Interviewer: The target is a FAS1-like dehydratase domain-containing protein from Gammaproteobacteria: MSETFNEPFPLAYGTYEDAVKLLNKPGEKVVSEFSVNWEMIKIYCSMVEDGNPSYWDEEYANKQWGGIVAPSGLLLTWPMSLQWHPQKERKHYFIAMTIPLPGDTIINVATNTEFHRHLYLGDRVSVVDELIDVSEEKKTRLGVGHFLTTKAQFFNQRDQLIAVQTNSLFRYYVPEEES

The starting minibinder is: KIKVRITITNKNGQKMIFDYPFDDDDDDDDERLKLRIALMVHFAVLQANSSGFGSPDPDDIEVEVDVTRE

The two are predicted to dock like this:
């Protein structure tokens, strides 16, 4: 008997025309379940061996930034859903999977992040993801499919812009080859 | 130059691919490279599961890692 709260869902199938209908329509705002917290910062920094005192030394960080700041590497992590939950459906902010397109494969091609403001301990992150471009069908060495570009805007609890992340992805299939 | 490709395949045969080129790094030796790859795999699985593509149930996803030098 499977848990309905944790059932994965597939990449959405549809046509290029279906995807075009979703252009420039922001997804639902997702508010992170947890605030920016020192435990996660320390766990992350210890995993990547980042000893920057901005993350470890409260006195130093207070002087330099006005508080302990979150490392940029955790930007995407704060609003991620838990991998599993015993009691409720998981909310997901990445819309790329939900864009109806042909193709059974999705790959991230490029990511660019513009940072506007620090996140501090206690901040509550929210994010809105949006499809801002989708190409007509392209043949590439990976396969046949469509490039899509999503823009995720991250905010703190005061609705101030923290960062803008643009992802370019390719949704494709590999044509069947007889030889 | 090193490329790491992580392929996560769901029950329906659909794939989510994380493709990471590495530039040469003055500090990387074989042991540090292994740790960086392990972290990348961890984060890719976390992202796939947290996006709803997979779950911690081993029947929901298969993970493949390909490392190549160019």
């Amino acid at each position: 008997m499977s848990e309905t709260f944790n059932e994965p869902f597939p990449l959405a199938y549809g046509t290029y025309e279906d995807a075009v209908k979703l252009l420039n329509k922001p997804g639902e705002k997702v508010v992170s379940e947890f605030s920016v917290n020192w435990e996660m910062i320390k766990i992350y920094c210890s995993m990547v061996e980042d000893g920057n005192p901005s993350y470890w030394d409260e006195e130093y960080a207070n002087k330099q930034w006005g508080g302990i700041v979150a490392p940029s590497g955790l930007l995407l992590t704060w609003p991620m859903s838990l991998q599993w939950h015993p009691q409720k459906e998981r909310k997901h902010y990445f819309i790329a999977m939900t864009i109806p397109l042909p193709g059974d494969t999705i790959i991230n091609v490029a990511t660019n992040t513009e940072f506007h403001r620090h996140l501090y301990l206690g901040d509550r992150v929210s994010v809105v993801d949006e499809l801002i471009d989708v190409s007509e069908e392209k043949k590439t060495r990976l396969g046949v499919g469509h490039f899509l570009t999503t823009k995720a805007q991250f905010f703190n609890q005061r609705d101030q812009l923290i960062a803008v992340q643009t992802n370019s992805l390719f949704r494709y299939y590999v044509p069947e080859e007889e030889s | 130059k090193i490329k790491v490709r992580i392929t996560i395949t769901n029950k329906n045969g659909q794939k989510m691919i994380f493709d990471y080129p590495f530039d040469d790094d003055d500090d990387d030796d074989d042991e540090r490279l292994k740790l960086r790859i392990a972290l990348m795999v961890h984060f890719a699985v976390l992202q796939a599961n947290s996006s709803g593509f997979g779950s911690p149930d081993p029947d929901d996803i298969e993970v493949e890692v390909d490392v190549t030098r160019e």

Designer: Every structure and outcome here is a computed prediction, not a laboratory measurement.

Interviewer: The first trial pairs Q14L with G52V. Binder Gln14, on the second strand, touches target Pro10 and Asp104 and hydrogen-bonds to Leu11 and Tyr13. Binder Gly52, in a loop, bonds backbone to backbone with target Phe9. Does predicted binding drop?

Designer: Yes, steeply, and no reliable pose emerges. Leucine lacks glutamine's hydrogen-bonding amide, and valine restricts the backbone, so either could be responsible.

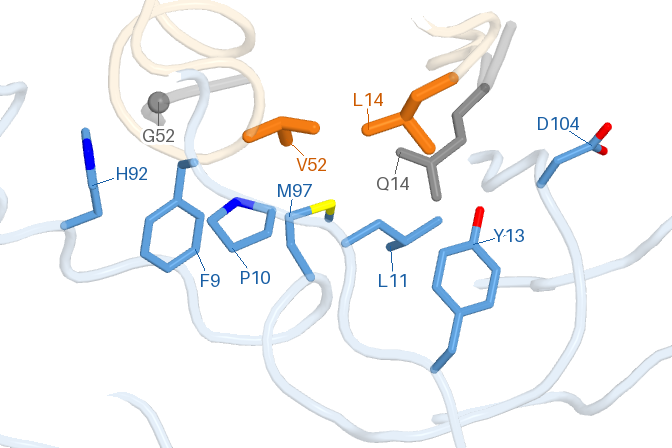
Q14L and G52V near target Phe9, Leu11 and Tyr13, with old side chains gray, new ones orange and target residues blue. Throughout, dashed lines are the polar contacts of just the one model drawn; some don't hold up in repeat predictions, and the text doesn't count them.

Interviewer: Binder Lys15 pairs its backbone with target Asp104 and Ile106 and rests against Thr105. Would K15R bind better or worse than the parent sequence?

Designer: Neither; the prediction is about the same, so lysine stays. Arginine adds a hydrogen bond to target Thr105, but the unchanged backbone pairing probably matters more.

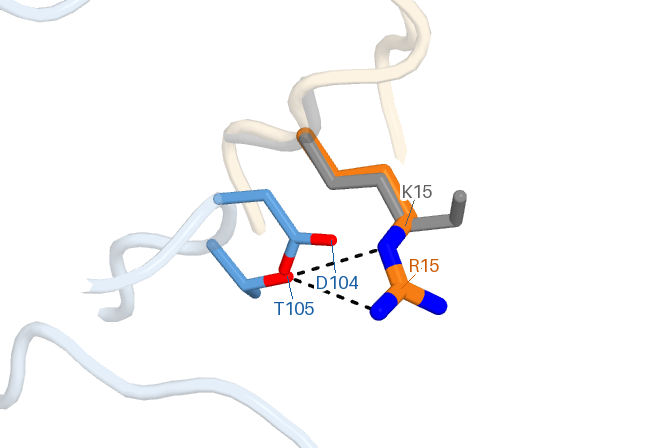
K15R beside target Asp104 and Thr105.

Interviewer: Binder Leu46, in the first helix, leans on target Gln83. Would L46R hurt?

Designer: No, it's predicted to help, and it joins the parent sequence. Arginine also leans on target Gln83, so contacts don't explain the gain, though a charged tip may suit that polar neighbor.

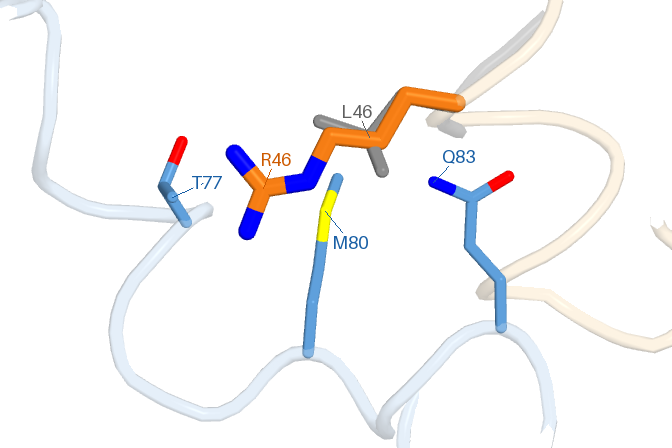
L46R with target Thr77, Met80 and Gln83.

Interviewer: Take N12L with I17W. Binder Asn12 grazes target Pro10, while binder Ile17 lies against target Thr105 and Ile107 and pairs with Ile106's backbone. Tighter or looser?

Designer: Much looser, in the model. Leucine meets target Pro10, and tryptophan leaves Thr105 but reaches Asn108, Leu142 and Tyr172. Binder Asp60 loses target Pro8. The bulky ring may fit poorly, but neither mutation is isolated.

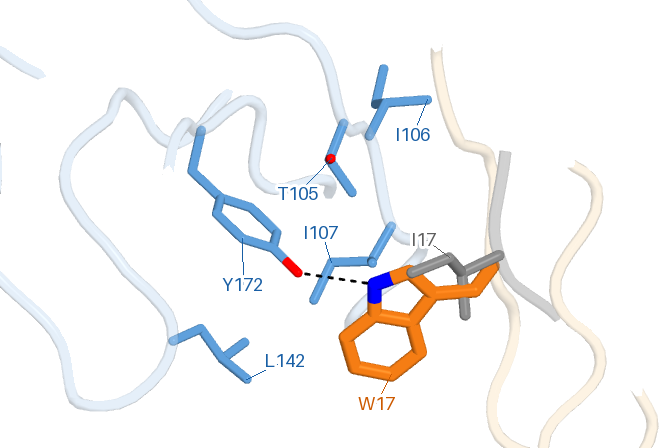
I17W among target Thr105, Ile107, Leu142 and Tyr172.

Interviewer: Q14R replaces the amide bonded to target Leu11 and Tyr13, and F43M replaces a helix residue that brushes target Met47. Weaker or stronger?

Designer: Predicted far weaker, without a trustworthy pose. Arginine may be too long to reproduce glutamine's bonds, though methionine could contribute.

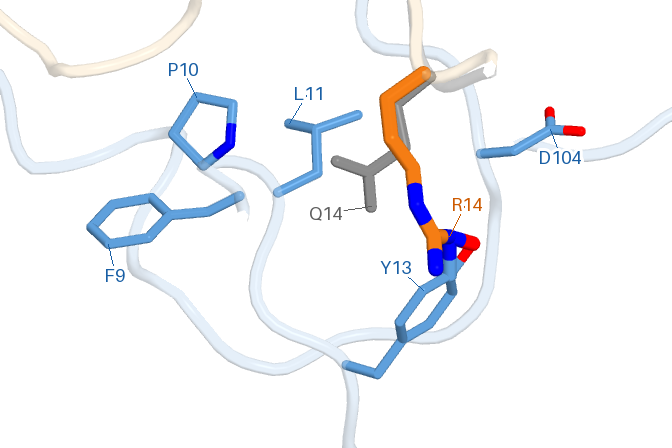
Q14R near target Leu11, Tyr13 and Asp104.

Interviewer: Judge Q14I alone, at that same spot by target Leu11 and Tyr13. Does binding drop?

Designer: Yes, the prediction falls sharply, and the binder's placement is uncertain. Changing this position is enough by itself, probably because isoleucine's side chain cannot hydrogen-bond.

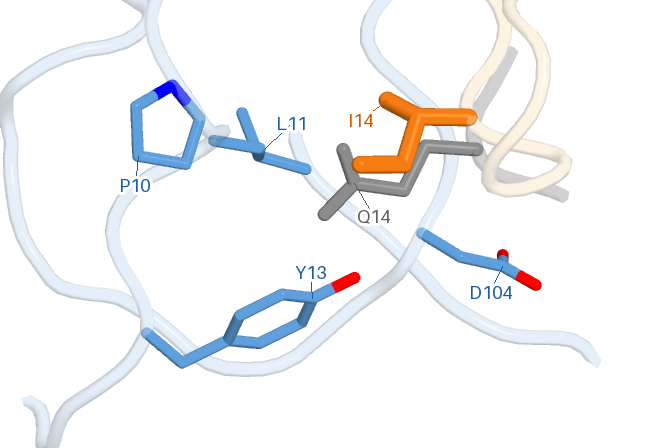
Q14I near target Pro10, Leu11 and Tyr13.

Interviewer: Now F43M with G54D. Binder Phe43 skims target Met47, and binder Gly54, in the loop, skims target Pro8 and Arg90. Better or worse?

Designer: Far worse, as modelled. Methionine only brushes target Thr77 and Met80, and aspartate gains nothing. Binder Arg46 and Asp60 lose their contacts. The loop may need glycine's flexibility, but the blame can't be divided.

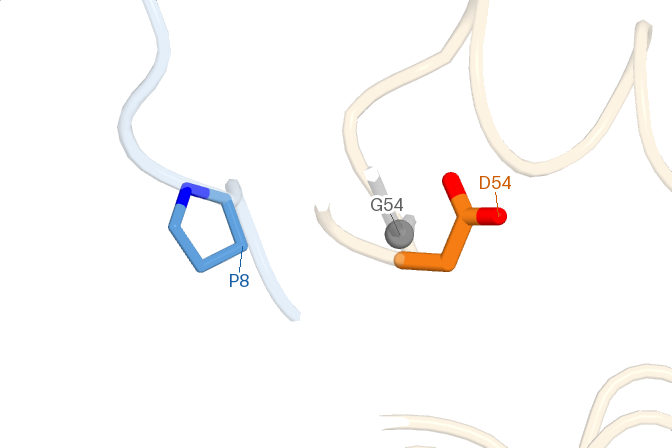
G54D beside target Pro8.

Interviewer: Q14A removes the amide facing target Leu11 and Tyr13, while D19K changes a strand residue just reaching target Ile107. Would they hurt?

Designer: Yes, they're predicted to hurt badly. Lysine settles against target Ile107 and its backbone bonds to Asn108, but alanine merely touches Leu11. Binder Ser50 also loses bonds to target Ser81 and His92. Glutamine's absence is the likeliest cause.

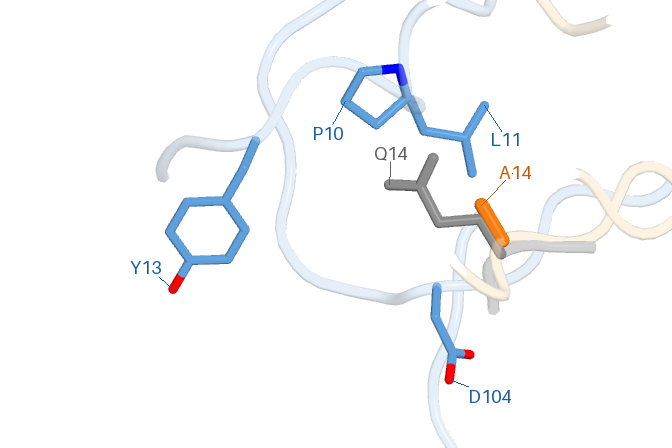
Q14A with target Pro10, Leu11, Tyr13 and Asp104.

Interviewer: Binder Phe53, in the loop, nestles against target Leu11 and Met97. Is F53Y tighter or looser?

Designer: Looser, by prediction. The pose shifts, leaving tyrosine just brushing target Glu7, Pro8, Glu89 and Arg90. Its hydroxyl presumably suits the original greasy site poorly.

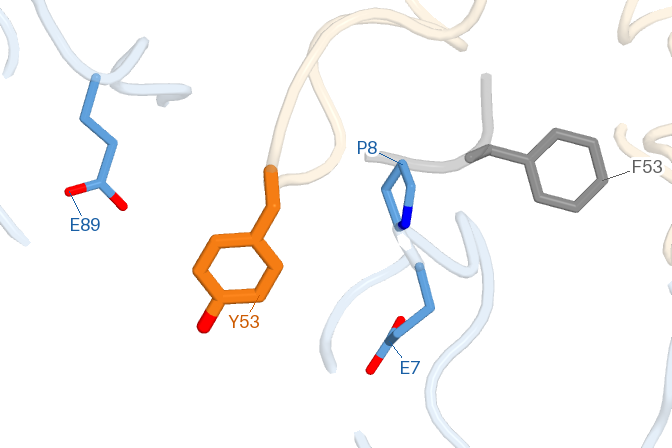
F53Y near target Glu7, Pro8 and Glu89, with the old binder laid onto the new pose.

Interviewer: Weaker or stronger with F53M, replacing that same ring against target Leu11 and Met97?

Designer: Computed to be much weaker. Methionine keeps target Leu11 but loses Met97, and binder Asn49 loses its bond to target Gln83. Hydrophobicity alone seems insufficient without the ring's shape.

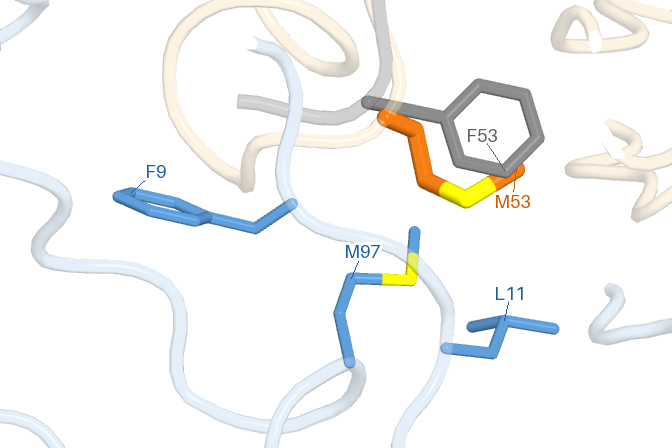
F53M with target Phe9, Leu11 and Met97.

Interviewer: Q14A and F43A trim the glutamine bonded to target Leu11 and Tyr13 and the ring grazing target Met47. Does binding drop?

Designer: Yes, greatly, in the prediction. Binder Ala14 only touches target Leu11, and binder Ala43 has no lasting contact. That again suggests glutamine matters, leaving the ring's share unclear.

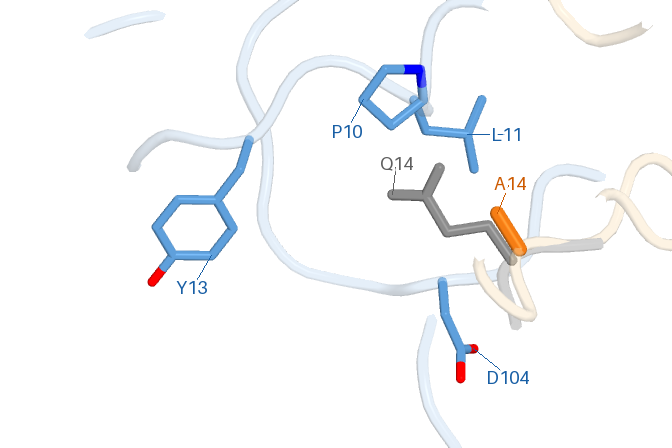
Q14A beside target Leu11 and Tyr13.

Interviewer: Consider H42Y with D60N. Binder His42, in the helix, makes no persistent contact, and binder Asp60, in the loop, touches target Pro8. Better or worse?

Designer: Predicted worse. Neither new residue holds the target, and binder Arg46 and Asn49 lose interactions with target Gln83. The helix may sit differently, through either mutation.

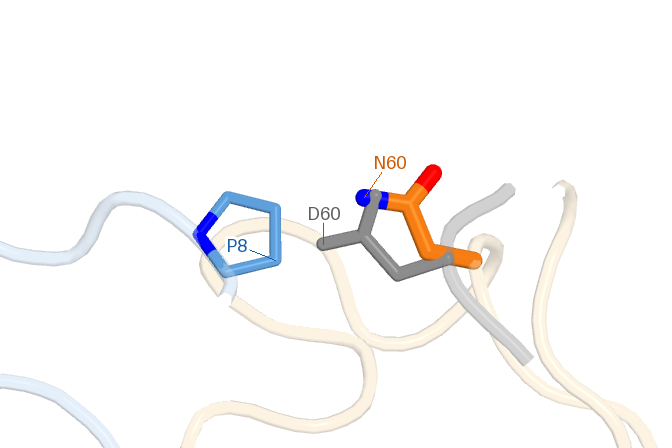
D60N near target Pro8.

Interviewer: Binder Gln47, in the helix, touches target Met80, and binder Pro56, in the loop, lies on target Gln83 and Trp84. Would Q47F with P56G hurt?

Designer: No, they should help, the model says, and both enter the parent sequence. Phenylalanine meets target Phe94, and glycine bonds backbone to backbone with Gln83. The binder's strand also gains bonds to target Asn108. Aromatic packing and a freer backbone are plausible reasons, but neither mutation earns separate credit.

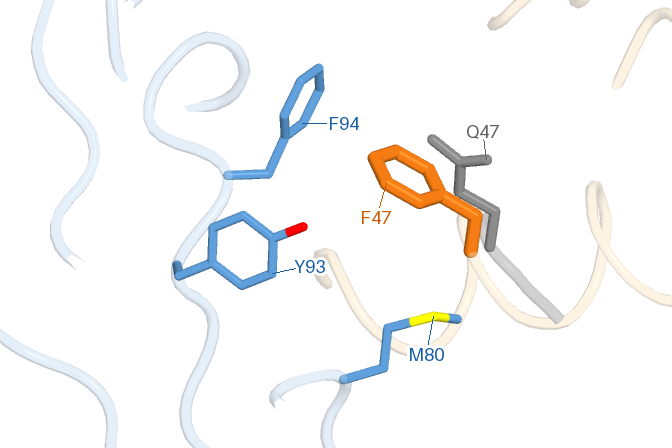
Q47F with target Met80, Tyr93 and Phe94.

Interviewer: Next come M16I and S55W. Binder Met16, on the strand, contacts target Ile106, and binder Ser55, in the loop, contacts target Asn6. Tighter or looser?

Designer: Far looser, as computed. Isoleucine adds target Met97 and tryptophan lands on Pro8, but the binder's helix loses contacts with target Met80 and Gln83. Tryptophan's bulk may disturb the loop, though isoleucine isn't cleared.

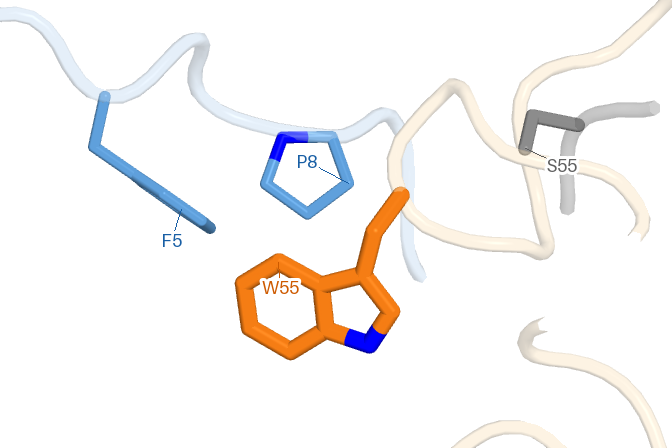
S55W near target Phe5 and Pro8, with the old binder laid onto the new pose.

Interviewer: Binder Lys15 still rests on target Thr105 and pairs with Asp104 and Ile106. Weaker or stronger with K15Y?

Designer: Predicted weaker. Tyrosine keeps those contacts and also presses against target Asp104, so the contacts offer no clear explanation.

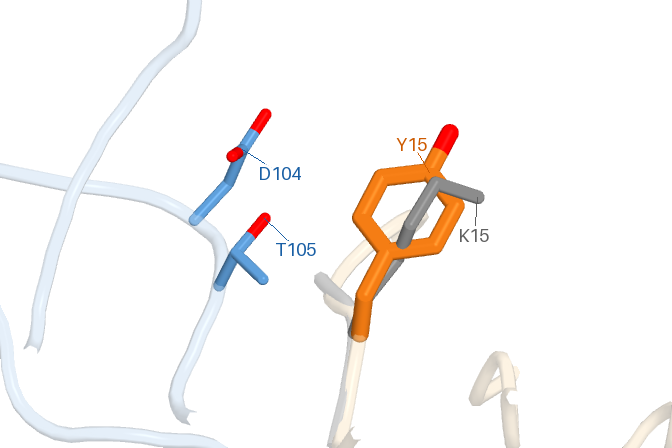
K15Y beside target Asp104 and Thr105.

Interviewer: Judge N12W with S51V. Binder Asn12, in a loop, grazes target Pro10, and binder Ser51, in the helix, touches target Phe94. Does binding drop?

Designer: No, the prediction holds steady, and neither is kept. Tryptophan covers target Pro8, Phe9 and Pro10, and valine adds Met97. Binder Arg46 and Ser50 lose interactions with target Gln83 and Ser81, perhaps cancelling any gain.

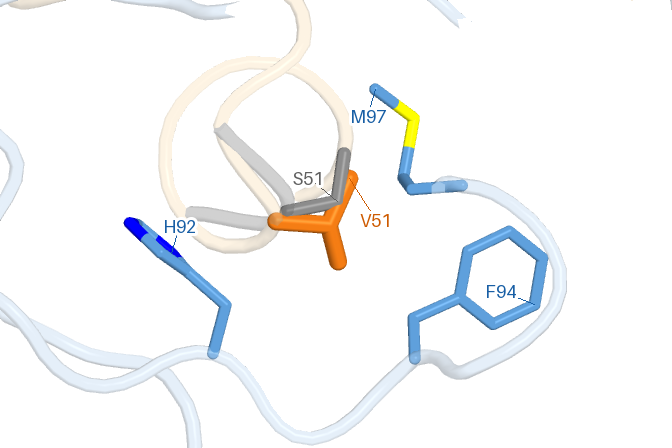
S51V with target His92, Phe94 and Met97.

Interviewer: What about N10A with F53Y? Binder Asn10, on the first strand, brushes target Pro10, and binder Phe53 sits against target Leu11 and Met97. Better or worse?

Designer: Predicted far worse. Alanine makes no stable contact, and tyrosine leaves those partners for target Pro10. This echoes the earlier tyrosine result, although alanine may add to the loss.

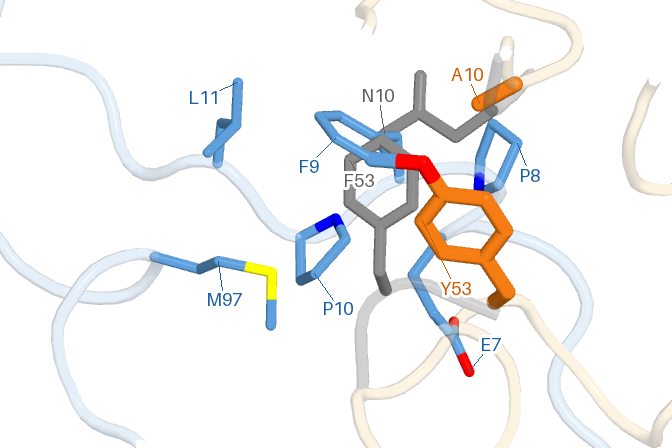
F53Y and N10A near target Pro10, Leu11 and Met97.

Interviewer: Would K15H hurt, replacing the lysine that touches target Thr105 and pairs with Asp104 and Ile106?

Designer: No, the model shows no real effect, and the parent sequence stands. Histidine preserves those contacts, suggesting some latitude here, though not enough for tyrosine.

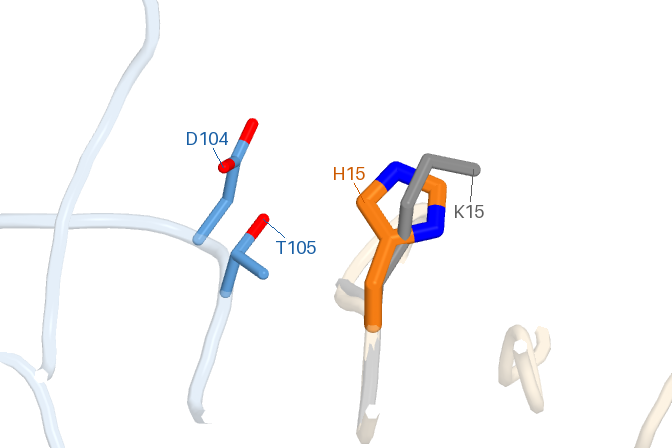
K15H beside target Asp104 and Thr105.

Interviewer: Which design comes out best overall?

Designer: The one carrying L46R, Q47F and P56G, with a confidently modelled interface and far better predicted binding than the start: KIKVRITITNKNGQKMIFDYPFDDDDDDDDERLKLRIALMVHFAVRFANSSGFGSGDPDDIEVEVDVTRE

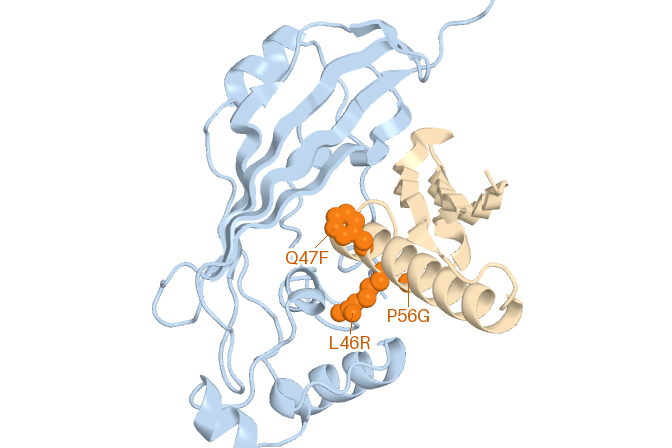
The final complex, with the target pale blue, the binder pale orange and side chains differing from the start as orange spheres.

Interviewer: What does this target want from a binder?

Designer: The predictions favor a strand that pairs with target Asp104, Ile106 and Asn108 through binder positions 15, 17 and 19, with lysine, arginine or histidine at 15. Just before it, they favor glutamine at 14, hydrogen-bonded to target Leu11 and Tyr13.

On the binder's helix, they favor Arg46 against target Met80 and Gln83, alongside Asn49 and Ser50, which bond to target Gln83 and Ser81. In the loop, they favor Phe53 against target Leu11 and Met97. Binder Phe47 on target Phe94 and Gly56 beside target Gln83 are favored as a pair.

They argue against replacing binder Gln14 or Phe53, and against tyrosine at 15. Less certainly, since these mutations came paired with others, they discourage tryptophan at 17 or 55 and giving up the loop glycines at 52 and 54. Extra contact in one place often comes with lost contact elsewhere.